# Mutating an antibody Fv against ribonuclease P protein

Target, the ribonuclease P protein component of Buchnera aphidicola: MNKNYFFSKKLRLLNYVDINKVYKNHSFFRIKAFQMIILSRLSYLEYPRLCINISKKYIKLSCDRNRIKRLVRESFRKLQYDLIKMDYIILFTSNISNISNIILNRNLGNLWNYYVFPNY

Starting antibody Fv, heavy and light variable domains: VH: QVQLQQSAAELARPGASVKMSCKASGYTFTDFWIHWVKQRPGQGLEWIGYIAPLFGYTEYNQNFKDKTTLTADKSSSTAYMQLNSLTSEDSAVYYCARVEKGVGLKYWGQGTLVTVSA VL: DIVLTQSPASLAVSLGQRATISCRASESLYKYGRNRLNWFQQTPGQPPKLLIYGATNLASGVPARFSGSGSGTDFSLNIHPMEEDDTAMYFCQQTKSKPMTFGGGTKLEIK

Here is the predicted structure of the unmutated complex.
Amino acid sequence: MNKNYFFSKKLRLLNYVDINKVYKNHSFFRIKAFQMIILSRLSYLEYPRLCINISKKYIKLSCDRNRIKRLVRESFRKLQYDLIKMDYIILFTSNISNISNIILNRNLGNLWNYYVFPNY
Amino acid sequence: QVQLQQSAAELARPGASVKMSCKASGYTFTDFWIHWVKQRPGQGLEWIGYIAPLFGYTEYNQNFKDKTTLTADKSSSTAYMQLNSLTSEDSAVYYCARVEKGVGLKYWGQGTLVTVSA
Amino acid sequence: DIVLTQSPASLAVSLGQRATISCRASESLYKYGRNRLNWFQQTPGQPPKLLIYGATNLASGVPARFSGSGSGTDFSLNIHPMEEDDTAMYFCQQTKSKPMTFGGGTKLEIK
């Protein structure tokens, strides 16, 4: 039976309480690189979950925000079985709308490597 | 130069426990996971599990879940493996290893020999 | 768990000739555009040394007489020409799925 690589509903970190646990608890982890921040927290679920938080302050055009969201979701769904089983929030600290899809995909890959078996 | 320096050989009785170390140098310890591998004399290689030191996160091969405990000390850049309830089947060389990104397990410790005898 | 079956278990090859070691996986090792199959050399008393990664890529510092081929479930390590220093055990390894697993090994000797 082949594994499903869709960005299915269960991979979406949507619950306000669970999102707040990632932001507010001393047990979260923070990695900053490439003008992005990943906050992560052990959830004890058998799958990772993702919340994407893009501020209109940094990325003004909705088409740019949607492009970036799509690329983040694409990188995450492809790695879903190799990522540490955590709740993840990805944040952006500056306007990266001018970064090409190729460069952004590479940067996302390097950022996810902290969490991906066997640690590529 | 990336180096993984392992602790000295252990001689133990059945039922005892041993704890071995893997001291990392030449890189930022928390950027990479430490994998552990068992090799019995004349036998193949068996993956035990890993620790991700940044997170304190571990995963184990199911065959070793009840046998082993992996820990790390970030301040000393040292990973540890403890073996419990030793039997003769635990007599082996134990390696720690680290990946090189995009490549595979390139960096290996010299191994720690564990001998369990009555 | 993914099973890797190496053949032969033992191989003797004359100096200057070709050695071929095979590794068969119980399922495809292809994932994210890459065959997740590596080859290691191990001499007595030493840790494994990475030779080939991604089925075909020569690791840094490894002589060009080593090469890897294959895809999916069937892989080979070739050594040509065989030299005295190549007497060792050889293992294939997969990193496609947890637990990562190794082949049973092939002992290679000078005939």
């Amino acid at each position: 039976m082949n594994k499903n690589y869709f960005f299915s509903k269960k991979l979406r970190l949507l619950n306000y309480v669970d999102i707040n646990k990632v932001y507010k608890n001393h047990s979260f982890f923070r990695i900053k690189a490439f003008q992005m921040i990943i906050l992560s927290r052990l959830s004890y679920l058998e799958y990772p979950r993702l919340c994407i938080n893009i501020s209109k302050k940094y990325i003004k055009l909705s088409c740019d925000r949607n492009r970036i969201k799509r690329l983040v979701r694409e990188s995450f769904r492809k790695l879903q079985y190799d990522l540490i089983k955590m709740d993840y929030i990805i944040l952006f600290t500056s306007n990266i709308s001018n970064i090409s899809n190729i460069i952004l995909n590479r940067n996302l890959g390097n950022l996810w490597n902290y969490y991906v078996f066997p640690n590529y | 130069q990336v180096q993984l320096q392992q602790s000295a050989a252990e001689l133990a009785r059945p039922g005892a426990s041993v704890k071995m170390s893997c001291k990392a140098s030449g890189y930022t310890f928390t950027d990479f996971w430490i994998h552990w591998v068992k090799q019995r004399p004349g036998q193949g290689l068996e993956w035990i599990g890993y620790i991700a030191p940044l997170f304190g996160y571990t995963e184990y091969n199911q065959n070793f879940k009840d046998k082993t405990t992996l820990t790390a000390d970030k301040s000393s850049s040292t990973a540890y493996m403890q073996l419990n309830s030793l039997t003769s089947e635990d007599s082996a060389v134990y390696y720690c290893a680290r990946v090189e990104k995009g490549v595979g397990l390139k960096y290996w410790g010299q191994g720690t020999l564990v001998t369990v005898s009555a | 768990d993914i099973v890797l079956t190496q053949s032969p278990a033992s191989l003797a090859v004359s100096l200057g000739q070709r050695a071929t070691i095979s590794c068969r996986a119980s399922e495809s090792l292809y994932k994210y555009g890459r065959n997740r199959l590596n080859w290691f050399q191990q001499t007595p008393g030493q840790p494994p040394k990475l030779l080939i990664y991604g089925a075909t890529n020569l690791a840094s510092g490894v002589p060009a007489r080593f090469s890897g081929s294959g895809s999916g479930t069937d892989f080979s390590l070739n050594i040509h020409p065989m030299e005295e220093d190549d007497t060792a055990m050889y293992f294939c390894q997969q990193t496609k799925s947890k637990p990562m697993t190794f082949g049973g090994g092939t002992k290679l000797e000078i005939k």

The site centres on the target's C-terminal tail, Tyr114 to Tyr120, and a neighbouring hydrophobic patch that includes Phe29, Leu42, Ile84 and Met86. The heavy chain covers both. The light chain shares the tail's Phe117 and reaches a helical stretch carrying Lys78, Leu79 and Asp82.

Antibody residues are labelled heavy or light and numbered sequentially along each chain; unlabelled residues are the target's. Every structure and every gain or loss described here is a computational estimate, not a measurement. Each variant is built on, and compared with, the best design so far, called the working design.

## Heavy p.Lys101Pro

Heavy Lys101, in CDR-H3, rests against Tyr120. Proline here has a negative predicted effect. It only grazes Asn113, Asn119 and Tyr120, and heavy Phe55 loses touch with Ile31. Proline probably lacks the reach to cover the terminal tyrosine, so the starting design stays.

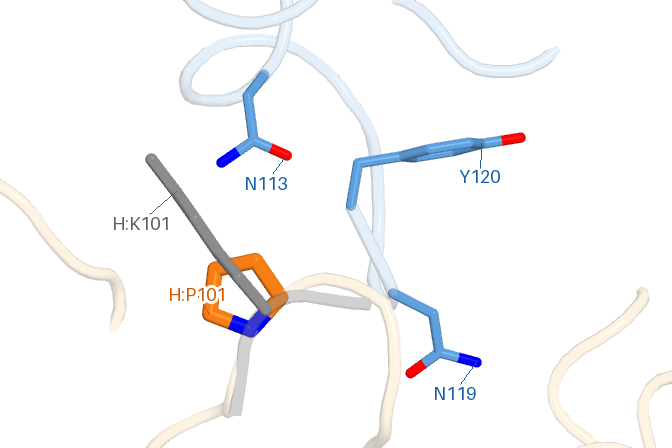
Heavy p.Lys101Pro beside Asn113, Asn119 and Tyr120, with the old side chain gray, the new one orange and target residues blue. The close-ups each come from a single predicted structure, whose polar contacts are dashed; the text follows the consensus of the predictions, so the two can differ.

## Heavy p.Leu54Arg + heavy p.Val99Pro + light p.Thr95Glu

Heavy Leu54 contacts Ile31, heavy Val99 contacts Asn119, and light Thr95 just brushes Phe117 and Tyr120. The predicted effect is positive, and all three mutations enter the working design.

Heavy Arg54 and heavy Pro99 keep their predecessors' partners, while light Glu95 hydrogen-bonds to Tyr120. Light Arg36 also settles against Tyr120, and light Tyr32 gains a hydrogen bond to Asp82. The added polar contacts may explain the gain, though no single mutation can be credited.

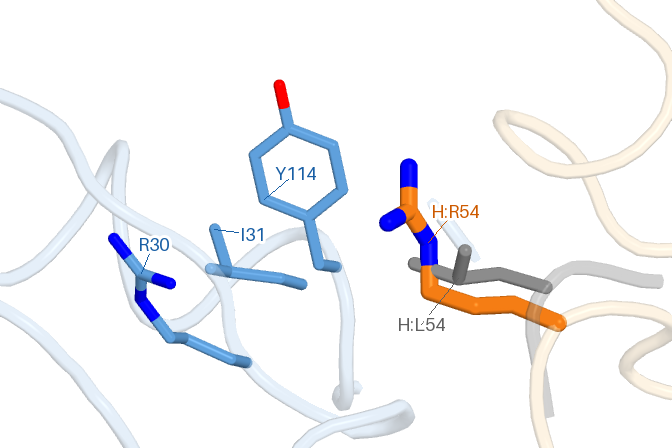
Heavy p.Leu54Arg near Arg30, Ile31 and Tyr114.

## Light p.Lys31Arg + light p.Glu95Val + light p.Met100Lys

Light Lys31 forms a salt bridge with Asp82, light Glu95 bonds to Tyr120, and light Met100 lies against Phe117 and Pro118. Together the mutations have a strongly negative predicted effect, leaving no reliable model of the complex. Valine's side chain cannot hydrogen-bond, and lysine brings charge to a nonpolar contact; either could be responsible.

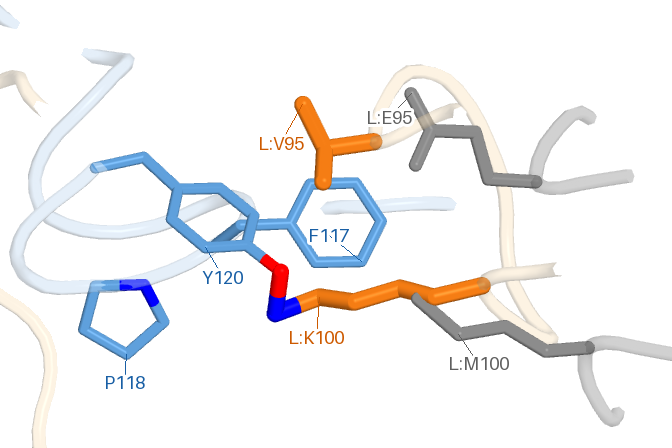
Light p.Met100Lys + light p.Glu95Val around Phe117, Pro118 and Tyr120.

## Heavy p.Phe55Asn + heavy p.Tyr57Leu

These CDR-H2 aromatics cover the hydrophobic patch: heavy Phe55 touches Phe29, Ile84, Met86 and Tyr115, and heavy Tyr57 touches Leu42 and Ile84. The predicted effect is sharply negative, and the antibody's placement becomes uncertain. Removing both rings, one for a small polar amide, probably leaves the patch poorly covered.

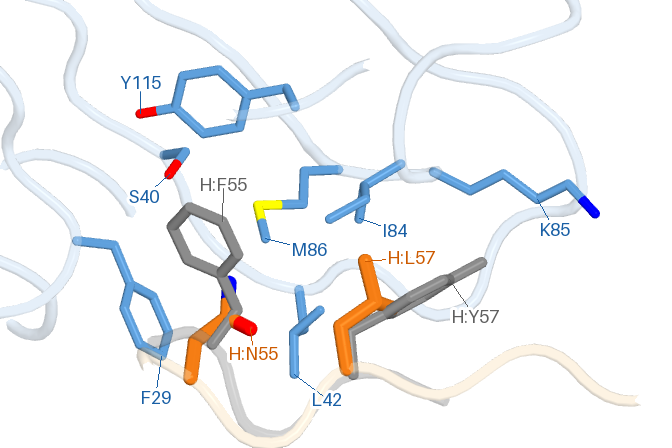
Heavy p.Phe55Asn + heavy p.Tyr57Leu, overlaid on the earlier pose, near Phe29, Leu42, Ile84, Met86 and Tyr115.

## Heavy p.Tyr57Leu + light p.Glu95Leu

Leucine replaces both heavy Tyr57, on Leu42 and Ile84, and light Glu95, the partner of Tyr120. A large negative effect is predicted. Heavy Leu57 keeps both neighbours, but light Leu95 gives up the hydrogen bond and merely skims Pro118, while light Arg36 leaves Tyr120. A looser hold on the tail is a plausible cause, though the missing ring may matter too.

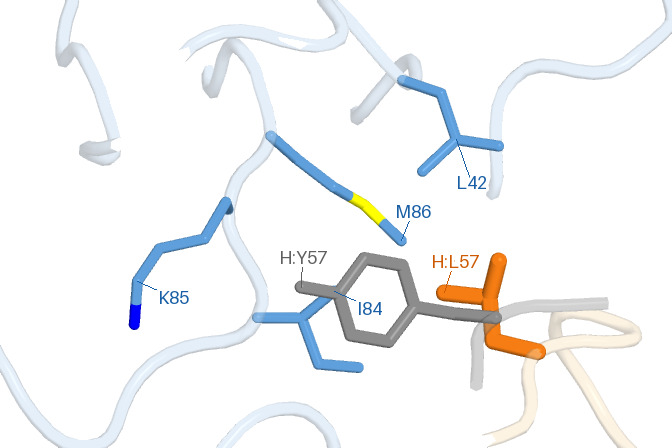
Heavy p.Tyr57Leu beside Leu42, Ile84, Lys85 and Met86.

## Heavy p.Phe55Val + heavy p.Pro99Lys

Heavy Phe55 sits among its four hydrophobic neighbours, and heavy Pro99 lies against Asn119. The pair's predicted effect is strongly negative.

The antibody shifts, leaving heavy Val55 touching only Ser27. Heavy Lys99 hydrogen-bonds to the backbone of Pro118 and Tyr120, but heavy Trp33 comes away from Tyr115, Val116 and Pro118. The new bonds apparently cannot make up for the lost packing.

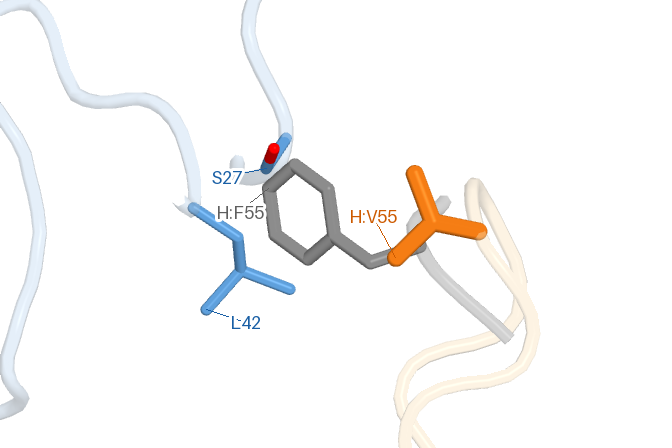
Heavy p.Phe55Val with Ser27 and Leu42, the old binder overlaid on the new pose.

## Heavy p.Phe55Leu + light p.Lys31Leu

Here leucines replace heavy Phe55 in the hydrophobic patch and light Lys31 opposite Asp82. The predicted effect is negative by a wide margin, with no dependable pose. Leucine is nonpolar but lacks phenylalanine's broad face, and it cannot form a salt bridge, so two anchors may weaken at once.

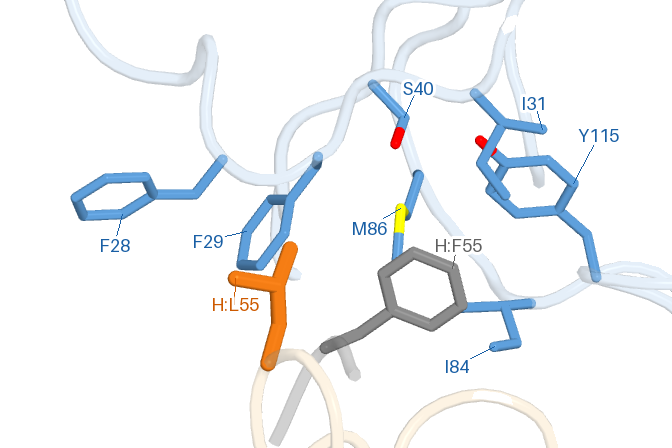
Heavy p.Phe55Leu, overlaid on the earlier pose, among Phe29, Ile84, Met86 and Tyr115.

## Heavy p.Tyr57Trp + light p.Tyr32Phe

Heavy Tyr57 contacts Leu42 and Ile84. Light Tyr32 lies along Lys78, Leu79 and Asp82, hydrogen-bonding to Asp82 and the Lys78 backbone. Although both positions stay aromatic, the predicted effect is heavily negative.

Heavy Trp57 retains its partners, but light Phe32, lacking a hydroxyl, loses both bonds. The pose moves and heavy Trp33 sheds much of its tail contact. The lost bonds, the bulkier ring or both could drive this.

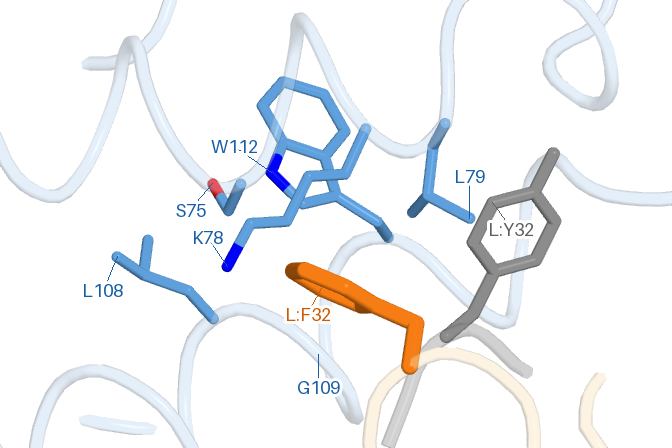
Light p.Tyr32Phe near Lys78, Leu79 and Trp112, the old binder overlaid on the new pose.

## Heavy p.Tyr50Ala + heavy p.Gly102Ile + light p.Lys98Leu

Heavy Tyr50 and light Lys98 both press on Phe117, while heavy Gly102 scarcely reaches Tyr120. The prediction is a large negative effect, and no convincing complex emerges. Alanine may open a gap beside Phe117, and isoleucine may crowd CDR-H3, but the causes cannot be separated.

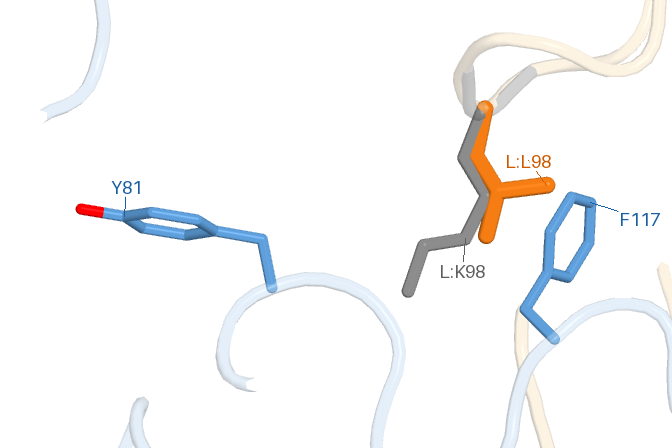
Light p.Lys98Leu, overlaid on the earlier pose, beside Tyr81 and Phe117.

## Heavy p.Tyr57Val + light p.Glu95Asn

This variant shortens heavy Tyr57, over Leu42 and Ile84, and neutralizes light Glu95, bonded to Tyr120. Its predicted effect is negative. Heavy Val57 keeps both neighbours, and light Asn95 preserves the hydrogen bond while adding contact with Pro118. The contacts do not explain the decline, although the retained bond might be why it is milder than with two leucines.

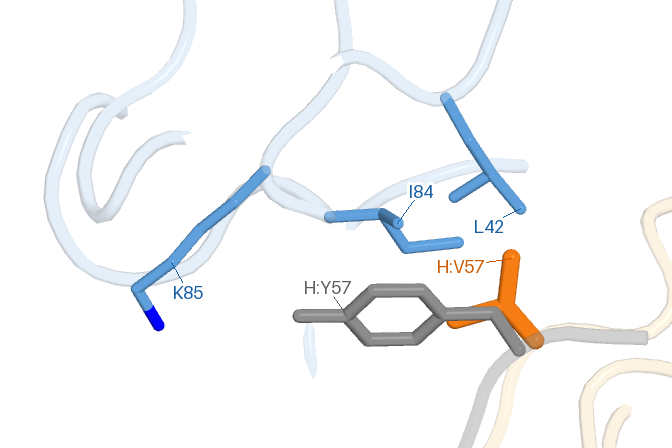
Heavy p.Tyr57Val next to Leu42, Ile84 and Lys85.

## Light p.Glu95Arg + light p.Lys98Leu

In CDR-L3, light Glu95 bonds to Tyr120 and light Lys98 rests on Phe117. The predicted effect comes out negative. Light Leu98 still meets Phe117, but light Arg95 makes only glancing contacts, and heavy Trp33 loses Pro118 and its backbone hydrogen bond to Asn119. Reversing the charge at light position 95 may unseat the tail.

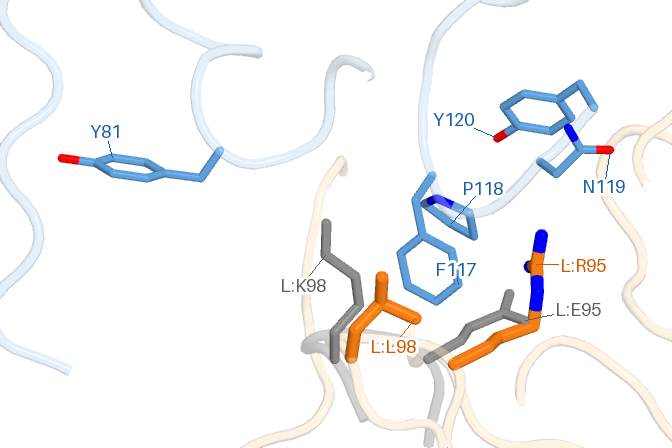
Light p.Glu95Arg + light p.Lys98Leu near Tyr81 and Phe117 through Tyr120.

## Light p.Tyr32Arg

Light Tyr32 contacts Lys78, Leu79 and Asp82, with hydrogen bonds to the first and last. Arginine has a positive predicted effect and joins the working design.

Light Arg32 keeps Leu79 and forms a salt bridge with Asp82, giving up Lys78. Elsewhere, heavy Arg54 and heavy Lys74 pick up Phe28, while light Arg36 slips off Tyr120. Pairing with the acid probably matters most here: tyrosine does so with a hydroxyl, arginine adds opposite charge, and phenylalanine offers neither.

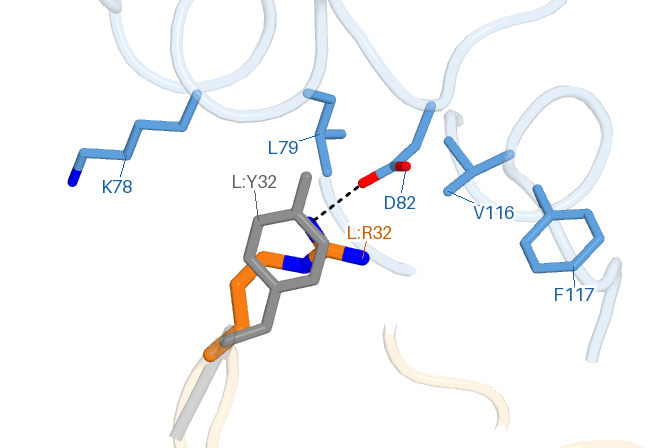
Light p.Tyr32Arg beside Lys78, Leu79 and Asp82.

## Heavy p.Trp33Ile + heavy p.Val103Ile + light p.Lys98Ile

Heavy Trp33 spans Ile84 and the tail from Tyr115 to Asn119. Heavy Val103 brushes Tyr120, and light Lys98 touches Phe117. For the three isoleucines, the predicted effect is severely negative.

Heavy Ile33 and light Ile98 reach only Phe117, heavy Ile103 has no stable partner, and heavy His35 loses its hydrogen bond to the Pro118 backbone. Losing the broad indole ring is the likeliest cause, though it is not tested alone.

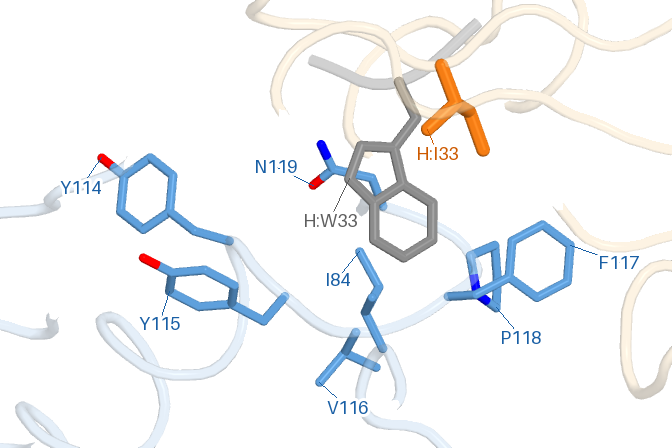
Heavy p.Trp33Ile against Ile84 and Tyr114 through Asn119.

## Heavy p.Tyr57Arg

Heavy Tyr57, lying on Leu42 and Ile84, now changes by itself. A strongly negative effect is predicted. Arginine keeps both contacts but places its positive charge near Lys85, suggesting repulsion. Neutral replacements also accompany declines, so tyrosine's shape may count as well.

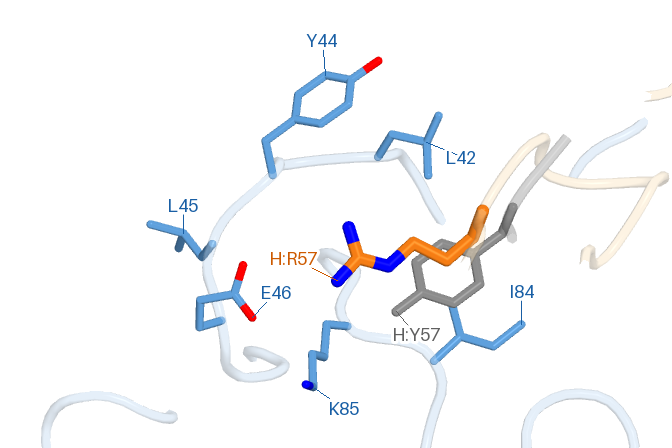
Heavy p.Tyr57Arg near Leu42, Ile84 and Lys85.

## Heavy p.Glu100Gly + light p.Arg36Tyr

Heavy Glu100 and light Arg36 each make only marginal contact with Tyr120. The predicted effect is positive, and both mutations are kept.

Heavy Gly100 remains marginal, whereas light Tyr36 stacks up against Pro118 and Tyr120. Heavy Trp33 and heavy His35 let go of Pro118, and heavy Trp47 leaves Phe117. An aromatic ring suits proline and tyrosine neighbours and may outweigh those losses, but the glycine could also contribute.

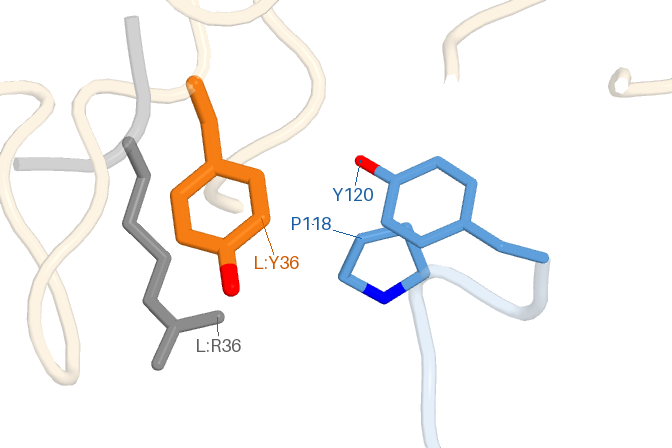
Light p.Arg36Tyr with Pro118 and Tyr120.

## The final design

The best design carries heavy p.Leu54Arg + p.Val99Pro + p.Glu100Gly and light p.Tyr32Arg + p.Arg36Tyr + p.Thr95Glu. Its predicted gain over the start is large, and its interface is modelled with confidence.

Final sequences: VH: QVQLQQSAAELARPGASVKMSCKASGYTFTDFWIHWVKQRPGQGLEWIGYIAPRFGYTEYNQNFKDKTTLTADKSSSTAYMQLNSLTSEDSAVYYCARPGKGVGLKYWGQGTLVTVSA VL: DIVLTQSPASLAVSLGQRATISCRASESLYKRGRNYLNWFQQTPGQPPKLLIYGATNLASGVPARFSGSGSGTDFSLNIHPMEEDDTAMYFCQQEKSKPMTFGGGTKLEIK

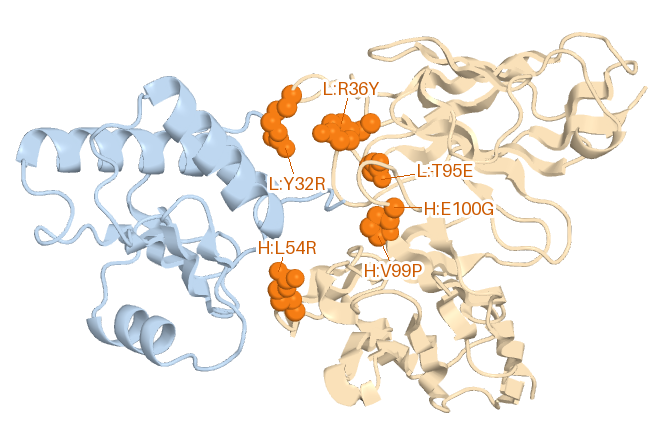
The final complex, target pale blue and antibody pale orange, with side chains that differ from the start as orange spheres.

## What this target wants from a binder

The predictions favor an aromatic core: heavy Trp33 along the tail, heavy Tyr50 on Phe117, and heavy Phe55 and heavy Tyr57 over the patch around Ile84. Light Met100 adds nonpolar contact with Phe117. At the tail's end, they favor a ring at light 36 against Pro118 and Tyr120, and a hydrogen-bonding side chain, preferably glutamate, at light 95. Most of these preferences are inferred from combined mutations.

Preferred charges are local. Asp82 suits positive partners at light 31 and 32, while Lys85 forms a salt bridge with heavy Glu59 in the final model. The predictions argue against arginine at heavy 57, proline at heavy 101, shrinking the core aromatics, and nonpolar replacements for the side chains that bond to Asp82 and Tyr120.